User: Which surface of the target does this nanobody cover? The target is the heme-degrading monooxygenase HmoA from an unclassified Acinetobacter.

Target sequence: MNFVVIFKAKIKNIDDEYVILASQMRHKAMHDYHCIKFESYQEKDNEVSLSYWSRLEDIQAWRQDTQHLYAQQKGRLSWYDTYSIEVCQIQRAYQSE

Starting nanobody: QLQLVESGGGLVQAGGSLRLSCTASGSTLDMGWFRQGPGKEREFVAYIDSDGGLTYYADSVKGRFTISRDNAKNTLYLQMNSLKSEDTAVYYCAALPRDDPNLEHVWGKGTRVTVSS

Co-folded model of the target and the binder:
Amino acid sequence: MNFVVIFKAKIKNIDDEYVILASQMRHKAMHDYHCIKFESYQEKDNEVSLSYWSRLEDIQAWRQDTQHLYAQQKGRLSWYDTYSIEVCQIQRAYQSE
Amino acid sequence: QLQLVESGGGLVQAGGSLRLSCTASGSTLDMGWFRQGPGKEREFVAYIDSDGGLTYYADSVKGRFTISRDNAKNTLYLQMNSLKSEDTAVYYCAALPRDDPNLEHVWGKGTRVTVSS
């Protein structure tokens, strides 16, 4: 795991399309774009998603996915009050056994 | 082909409770409950991710309904408390199959819930 993409959002509205499409997008990243791990957490109206990647070009391909671009546009217009995206290189990692 | 079977629907008085179940024929990723009331479009009720860490609820059911899942039994639950007449609907289970490369939700045939006053 060389990279993590951190998505944070304050949710404004959740509808059928949000839950279905967000679910599809989480799994499409892993299934079609070589995302290693995708974790999502919610507390009240705040959502944080962490996706882990080996290669920057896989993140770039994921960003250009047509369905993902549609989801981002709908998020900006309908689902999110605010959001942020950070693409970070992991300098060190440690985990327990 | 993944199949979903709902159960637990029935007639209940307002203020009462029901527990819906949805059993999947195989392993699933995310799952959820949707409903369609008389003369209405289908609407989202509650949704839960594959490991249970992320849950969503429609505003109309928050604090009254609880979604949960038992992955060992391939079963999704909806605990419905403080039922109101507007909760009357056919309730549908939906799930992403774990091994479907198309990532398309599969839907159950529904279970009818009628809330009487």
């Amino acid at each position: 795991m060389n990279f993590v993409v951190i998505f944070k959002a304050k949710i404004k509205n959740i509808d059928d399309e949000y839950v279905i499409l967000a679910s599809q997008m989480r799994h499409k990243a892993m299934h079609d774009y070589h995302c290693i791990k995708f974790e999502s957490y919610q507390e009240k109206d705040n959502e944080v998603s962490l996706s882990y990647w080996s290669r920057l070009e896989d993140i770039q391909a994921w960003r250009q996915d047509t369905q993902h671009l549609y989801a981002q546009q709908k998020g900006r217009l309908s689902w999110y009050d605010t959001y942020s995206i950070e693409v970070c290189q992991i300098q060190r990692a440690y985990q327990s056994e | 082909q993944l199949q979903l079977v709902e159960s637990g629907g029935g007639l209940v008085q307002a203020g009462g409770s029901l527990r819906l179940s949805c059993t999947a024929s195989g392993s699933t990723l995310d799952m959820g409950w949707f409903r369609q009331g008389p003369g209405k479009e289908r609407e989202f009720v509650a949704y839960i991710d594959s490991d249970g860490g992320l849950t969503y609820y429609a505003d109309s059911v928050k604090g009254r309904f609880t979604i949960s899942r038992d992955n060992a039994k391939n079963t999704l639950y909806l605990q419905m408390n403080s039922l109101k007449s507007e909760d009357t609907a056919v309730y549908y289970c939906a799930a992403l199959p774990r091994d479907d490369p198309n990532l398309e939700h599969v839907w159950g045939k529904g279970t009818r819930v009628t809330v009487s006053s």

Expert: It covers a helix running from target D16 to D32, the loop just before it, and neighbouring strand residues including Q42 and E47. Numbering is sequential along each chain and follows no antibody scheme. All structures and binding effects here are predicted, not measured.

User: Take that nanobody as the parent sequence. Do L to N at position 54 and P to S at position 101 reduce its hold on the target?

Expert: No, the predicted hold is about the same, and the parent sequence stays. Binder L54 rests against target Y41 and Q42, whereas N54 only grazes S40 and Y41. Binder P101 has just a faint contact with target H31, so S101 probably gives up little by losing it.

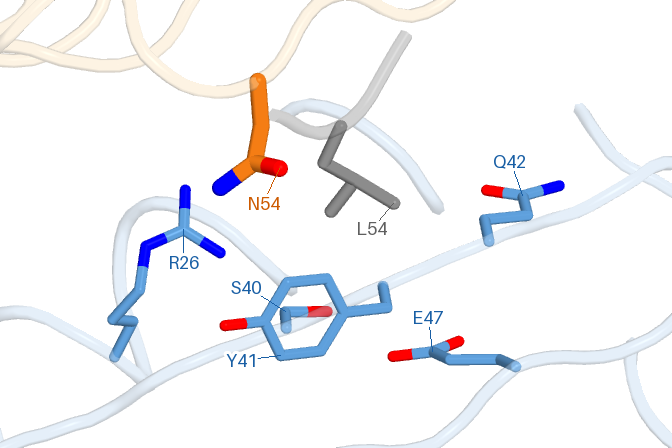
L to N at position 54, with the old side chain gray, the new one orange, and target R26, S40, Y41, Q42 and E47 blue. Throughout, dashed lines are the polar contacts of just the one model drawn; the text follows the consensus of the predictions, so the two can differ.

User: Where does a design with D to F at position 49 and L to Y at position 103 land relative to the parent sequence?

Expert: Above it in the predictions, so both replacements carry forward. Binder D49 hardly reaches target R26, while F49 lies against A22, S23 and R26. Binder Y103 keeps the leucine's contacts with target Q24, H27 and K28, extends to H31 and hydrogen bonds to D32. Both rings seem to cover more of the helix, though their contributions cannot be separated.

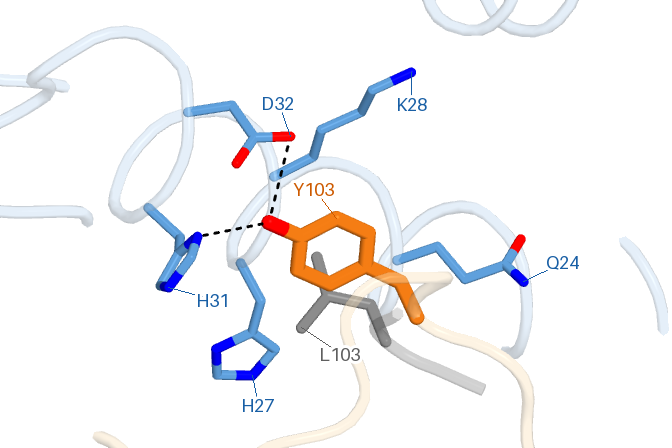
L to Y at position 103, beside target Q24, H27, K28, H31 and D32.

User: Is binding impaired by Y to K at position 56?

Expert: Not at all; predicted binding is enhanced, and K56 joins the parent sequence. Like the tyrosine, it lies against target I14, Y18, V19 and Q42. It also hydrogen bonds to Y18 and Q42 and turns a hydrogen bond with E47 into a salt bridge. A long carbon chain with a positive tip plausibly suits this greasy patch bordered by an acid.

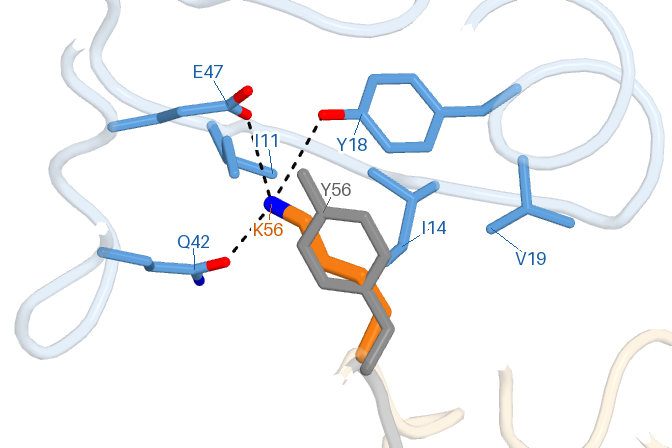
Y to K at position 56, among target I14, Y18, V19, Q42 and E47.

User: Does L to N at position 54, on its own, loosen the hold?

Expert: Yes, the modelled hold is reduced, so the parent sequence keeps L54. The leucine's packing against target S40, Y41 and Q42 gives way to a hydrogen bond with the S40 backbone. Binder K56 also loses its contact with target I14 and its bond to Y18. In this setting, the new bond apparently does not repay those losses.

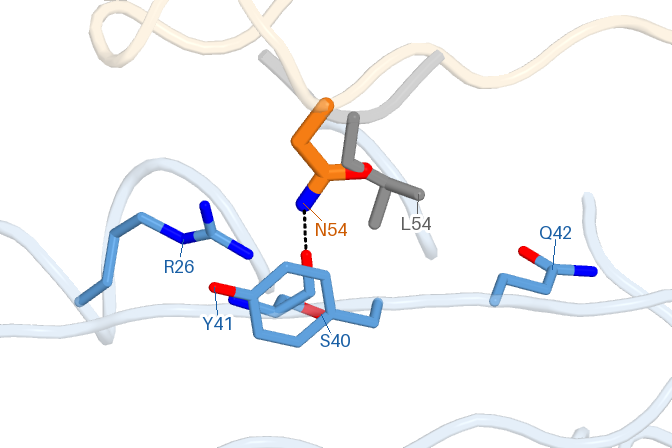
L to N at position 54, near target R26, S40, Y41 and Q42.

User: Where do L to A at position 29, S to W at position 50 and D to Y at position 51 put the design?

Expert: Above the parent sequence in predicted binding, and all three are kept. Binder D51 has no stable contact in the parent, but Y51 settles against target R26, H27, M30 and H31, with a backbone hydrogen bond to R26 and another bond to H31. Binder A29 mostly gives up the leucine's contact with target H27, which position 50 only brushes before and after. Binder G52 gains a backbone-to-backbone bond with target F38. The tyrosine looks the likeliest contributor, but this design does not isolate it.

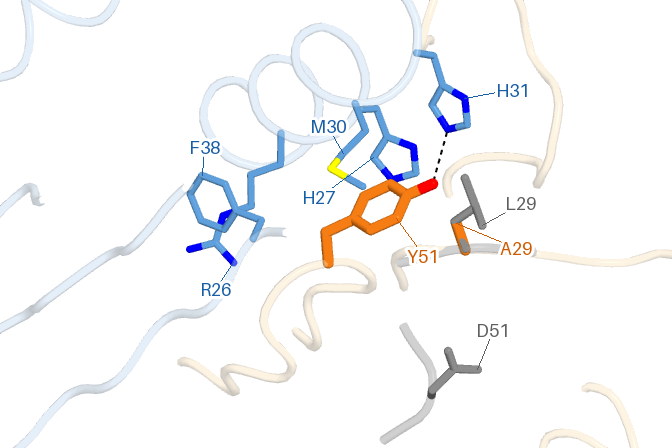
D to Y at position 51 and L to A at position 29, with the old binder laid onto the new pose, near target R26, H27, M30 and H31.

User: Does Y to P at position 47 impair binding?

Expert: Yes, predicted binding is severely impaired, and Y47 stays. The tyrosine contacts target V19 and S23 and hydrogen bonds to S23, while proline retains only V19. Proline also lacks a backbone amide hydrogen and may disturb the nanobody's strand.

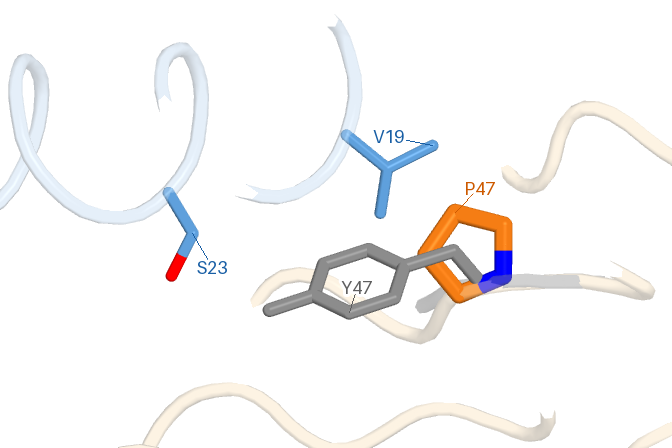
Y to P at position 47, facing target V19 and S23.

User: Is the hold reduced by F to W at position 49 together with L to N at position 54?

Expert: Yes, the computed hold is greatly reduced, and neither is adopted. Binder F49 spans target V19, A22, S23 and R26, but W49 meets only R26. Binder N54 again trades strand packing for a bond to the target's S40 backbone. The larger ring may sit poorly in this combination, though either replacement could contribute.

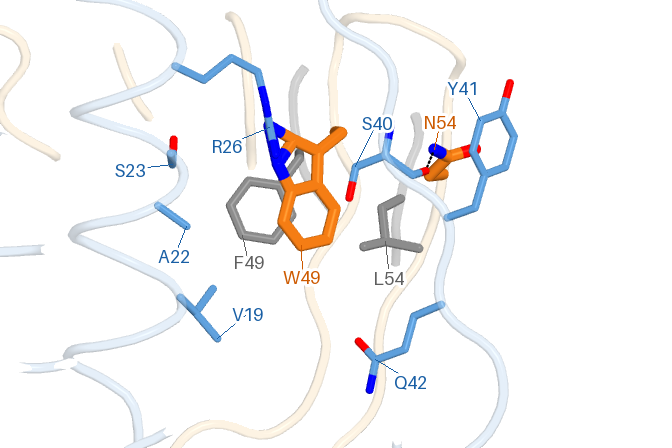
F to W at position 49 and L to N at position 54, with target V19, A22, S23, R26, S40 and Y41.

User: Where does L to N at position 54 land when paired with L to V at position 96?

Expert: Above the parent sequence, by prediction, and both carry forward. Binder N54 leaves target S40 and Y41 and this time hydrogen bonds to R26. Binder V96 only skims target S23 and H27, where the leucine sits snugly. The new bond may help, but N54 alone is unfavourable in an earlier parent, so its value seems to depend on its surroundings. The contacts show no clear benefit from valine.

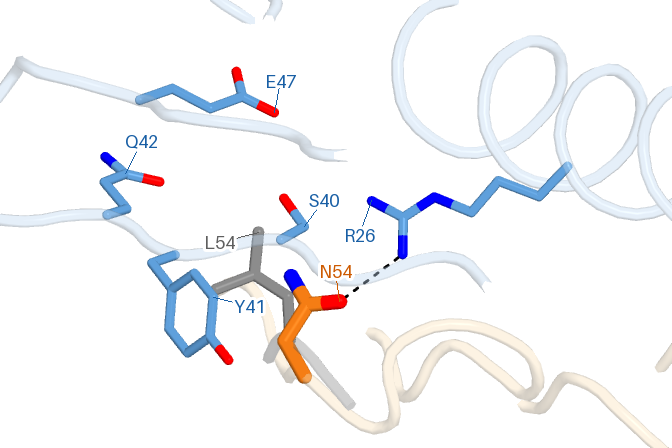
L to N at position 54, alongside target R26, S40, Y41, Q42 and E47.

User: Is binding impaired by A to S at position 29, D to E at position 30 and H to M at position 105?

Expert: Yes, heavily, according to the prediction, so the parent sequence stands. In the parent, binder D30 hydrogen bonds to target S23 and H27, binder H105 rests on target I20, and binder A29 makes little contact. The new design cannot be placed reliably on the target, so the cause is unresolved.

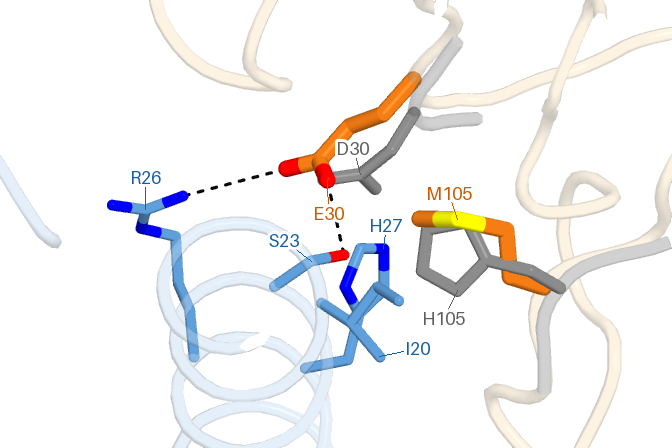
D to E at position 30 and H to M at position 105, with target I20, S23, R26 and H27.

User: Do D to N at position 30 and Y to N at position 103 weaken the hold?

Expert: Yes, the expected hold is far weaker, and both are dropped. No dependable binding arrangement emerges, so the new contacts are unknown. Asparagine removes the charge of binder D30 beside target S23 and H27, and is probably too short to match the tyrosine's reach from target Q24 to D32. Either could matter.

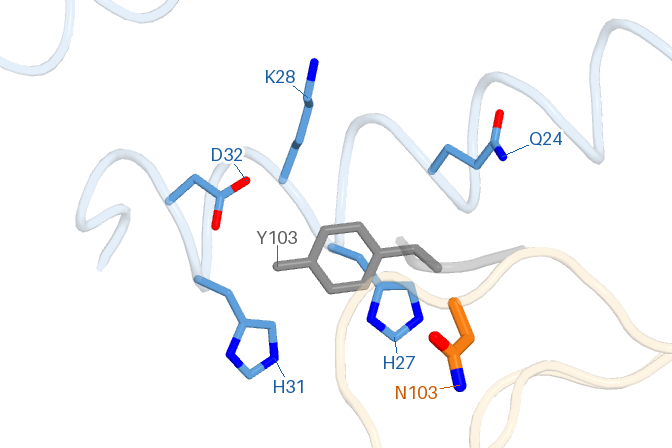
Y to N at position 103, with the variant laid onto the earlier design's pose, beside target Q24, H27, K28, H31 and D32.

User: How does a design with Y to S at position 47, F to I at position 49 and Y to I at position 51 compare with the parent sequence?

Expert: It is predicted to land far below, and is set aside. It removes three rings that together cover the target helix from V19 to H31. Smaller side chains plausibly cannot fill that space, but the modelled placement is too uncertain to show which loss matters most.

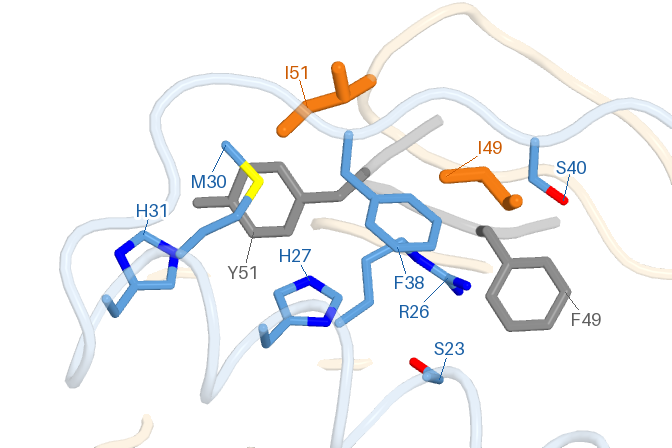
Y to I at position 51 and F to I at position 49, near target S23, R26, H27, M30 and H31.

User: Does binding suffer with Y to D at position 51 alone?

Expert: Yes, predicted binding suffers badly, so Y51 remains. Aspartate forms a salt bridge with target R26 but loses the tyrosine's hydrogen bonds and its packing across R26, H27, M30 and H31. Binder N54 and Y103 also lose their bonds to target R26 and Q24, respectively. This reversal isolates position 51 and suggests that a charge pair cannot substitute for the broad ring.

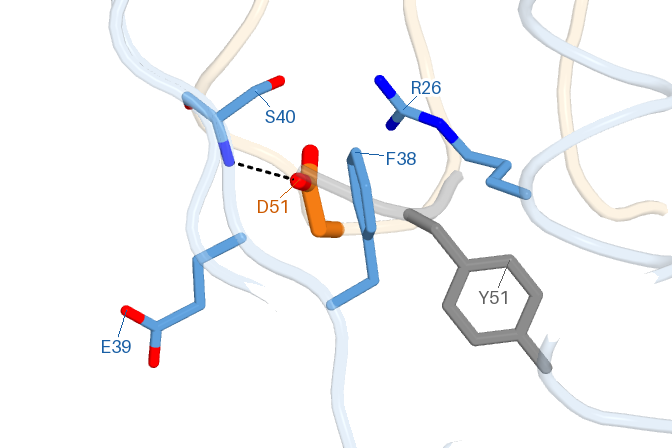
Y to D at position 51, with the old binder laid onto the new pose, near target R26, F38, E39 and S40.

User: Does E to Q at position 104 reduce the hold?

Expert: No, the predicted hold is essentially unaffected, and the parent sequence keeps E104. Both side chains merely brush target Q24, so the charge here probably matters little.

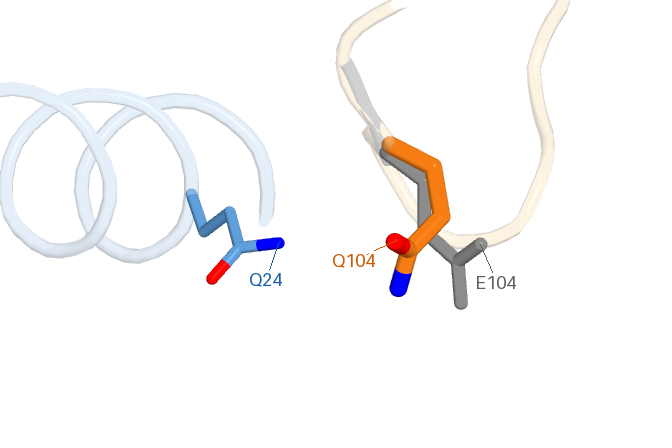
E to Q at position 104, next to target Q24.

User: Where does G to I at position 52 land?

Expert: Far below the parent sequence in computed binding, so G52 stays. The glycine lightly touches target R26, F38 and E39. Isoleucine presses against E39 and S40, but binder Y51 loses its packing and backbone bond with target R26, and binder N54 loses its bond there too. The added bulk seems to unsettle the loop around that arginine.

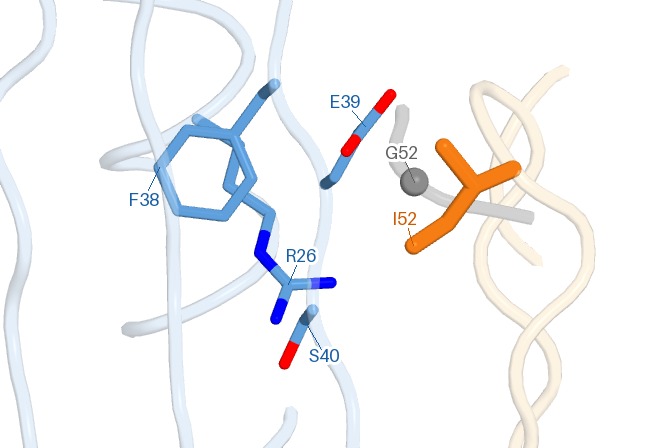
G to I at position 52, among target R26, F38, E39 and S40.

User: Is binding impaired by F to W at position 49, W to S at position 50 and Y to F at position 103?

Expert: Yes, modelled binding is sharply impaired, and none is kept. Binder W49 meets the same residues as F49 this time, and position 50 stays marginal. Binder F103 still contacts target H27, K28 and H31, but lacks the hydroxyl that bonds to D32 and also loses Q24. Binder K56 loses its salt bridge with target E47. These polar losses may explain the drop, without singling out one replacement.

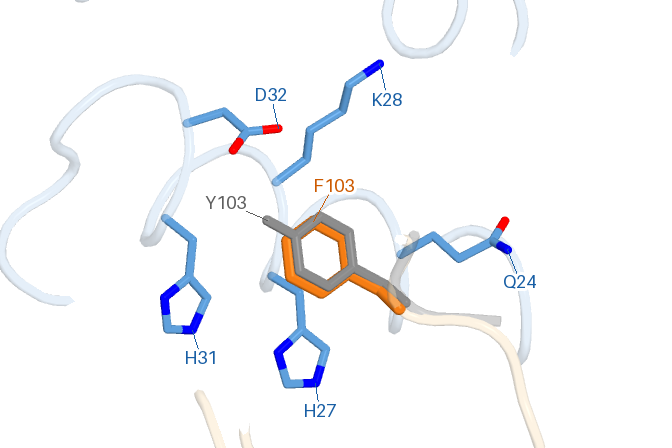
Y to F at position 103, against target Q24, H27, K28, H31 and D32.

User: Do A to Y at position 29, Y to L at position 51 and Y to L at position 103 loosen the hold?

Expert: Yes, the predicted hold is much looser, and the parent sequence is unchanged. Binder Y29 gains packing against target H27. Binder L51 keeps target R26, H27 and M30 but loses H31, while binder L103 retains only target H27. Leucine apparently lacks the reach and hydroxyl needed at this end of the helix, though the three effects are mixed.

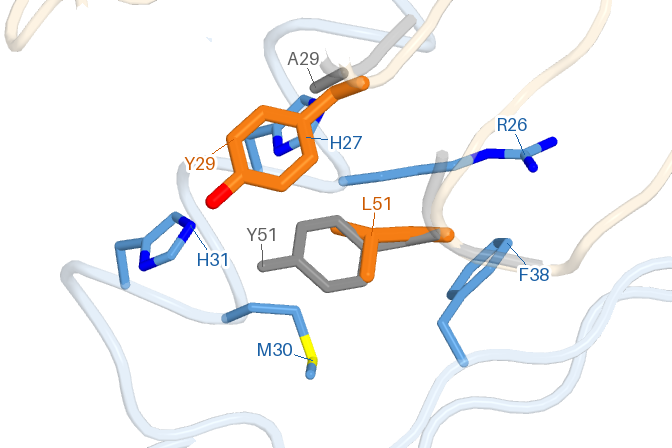
Y to L at position 51 and A to Y at position 29, with target R26, H27, M30, H31 and F38.

User: Which design is best overall?

Expert: The one carrying A29, F49, W50, Y51, N54, K56, V96 and Y103. It is predicted to bind far better than the starting nanobody, with a confidently modelled interface.

Final sequence: QLQLVESGGGLVQAGGSLRLSCTASGSTADMGWFRQGPGKEREFVAYIFWYGGNTKYADSVKGRFTISRDNAKNTLYLQMNSLKSEDTAVYYCAAVPRDDPNYEHVWGKGTRVTVSS

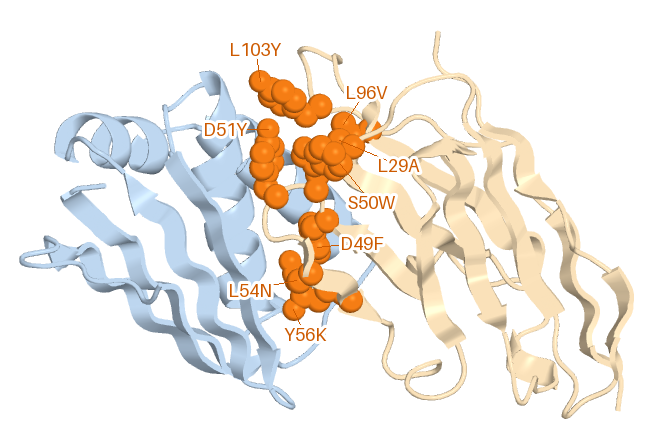
The whole final complex, with the target pale blue, the binder pale orange, and side chains that differ from the start as orange spheres.

User: What does this target want from a binder?

Expert: The predictions favour aromatic side chains along the target helix: binder Y47 and F49 over target V19 to R26, then binder Y51 and Y103, hydrogen bonding to target H31 and D32, respectively. They also favour lysine at binder position 56, opposite target E47, and glycine at 52. Single replacements support positions 47, 51, 52 and 56, while the evidence for F49, Y103 and the hydrogen-bonding D30 comes from combinations. Binder F34, R42, F44, H105 and W107 cover the target from I14 to I20, but none is tested alone.

The predictions disfavour proline at binder position 47, aspartate at 51, isoleucine at 52, and combinations that shrink the rings, remove the Y103 hydroxyl or put tryptophan at 49. Asparagine at 54 is conditional, appearing in an improved design only alongside V96, where it bonds to target R26.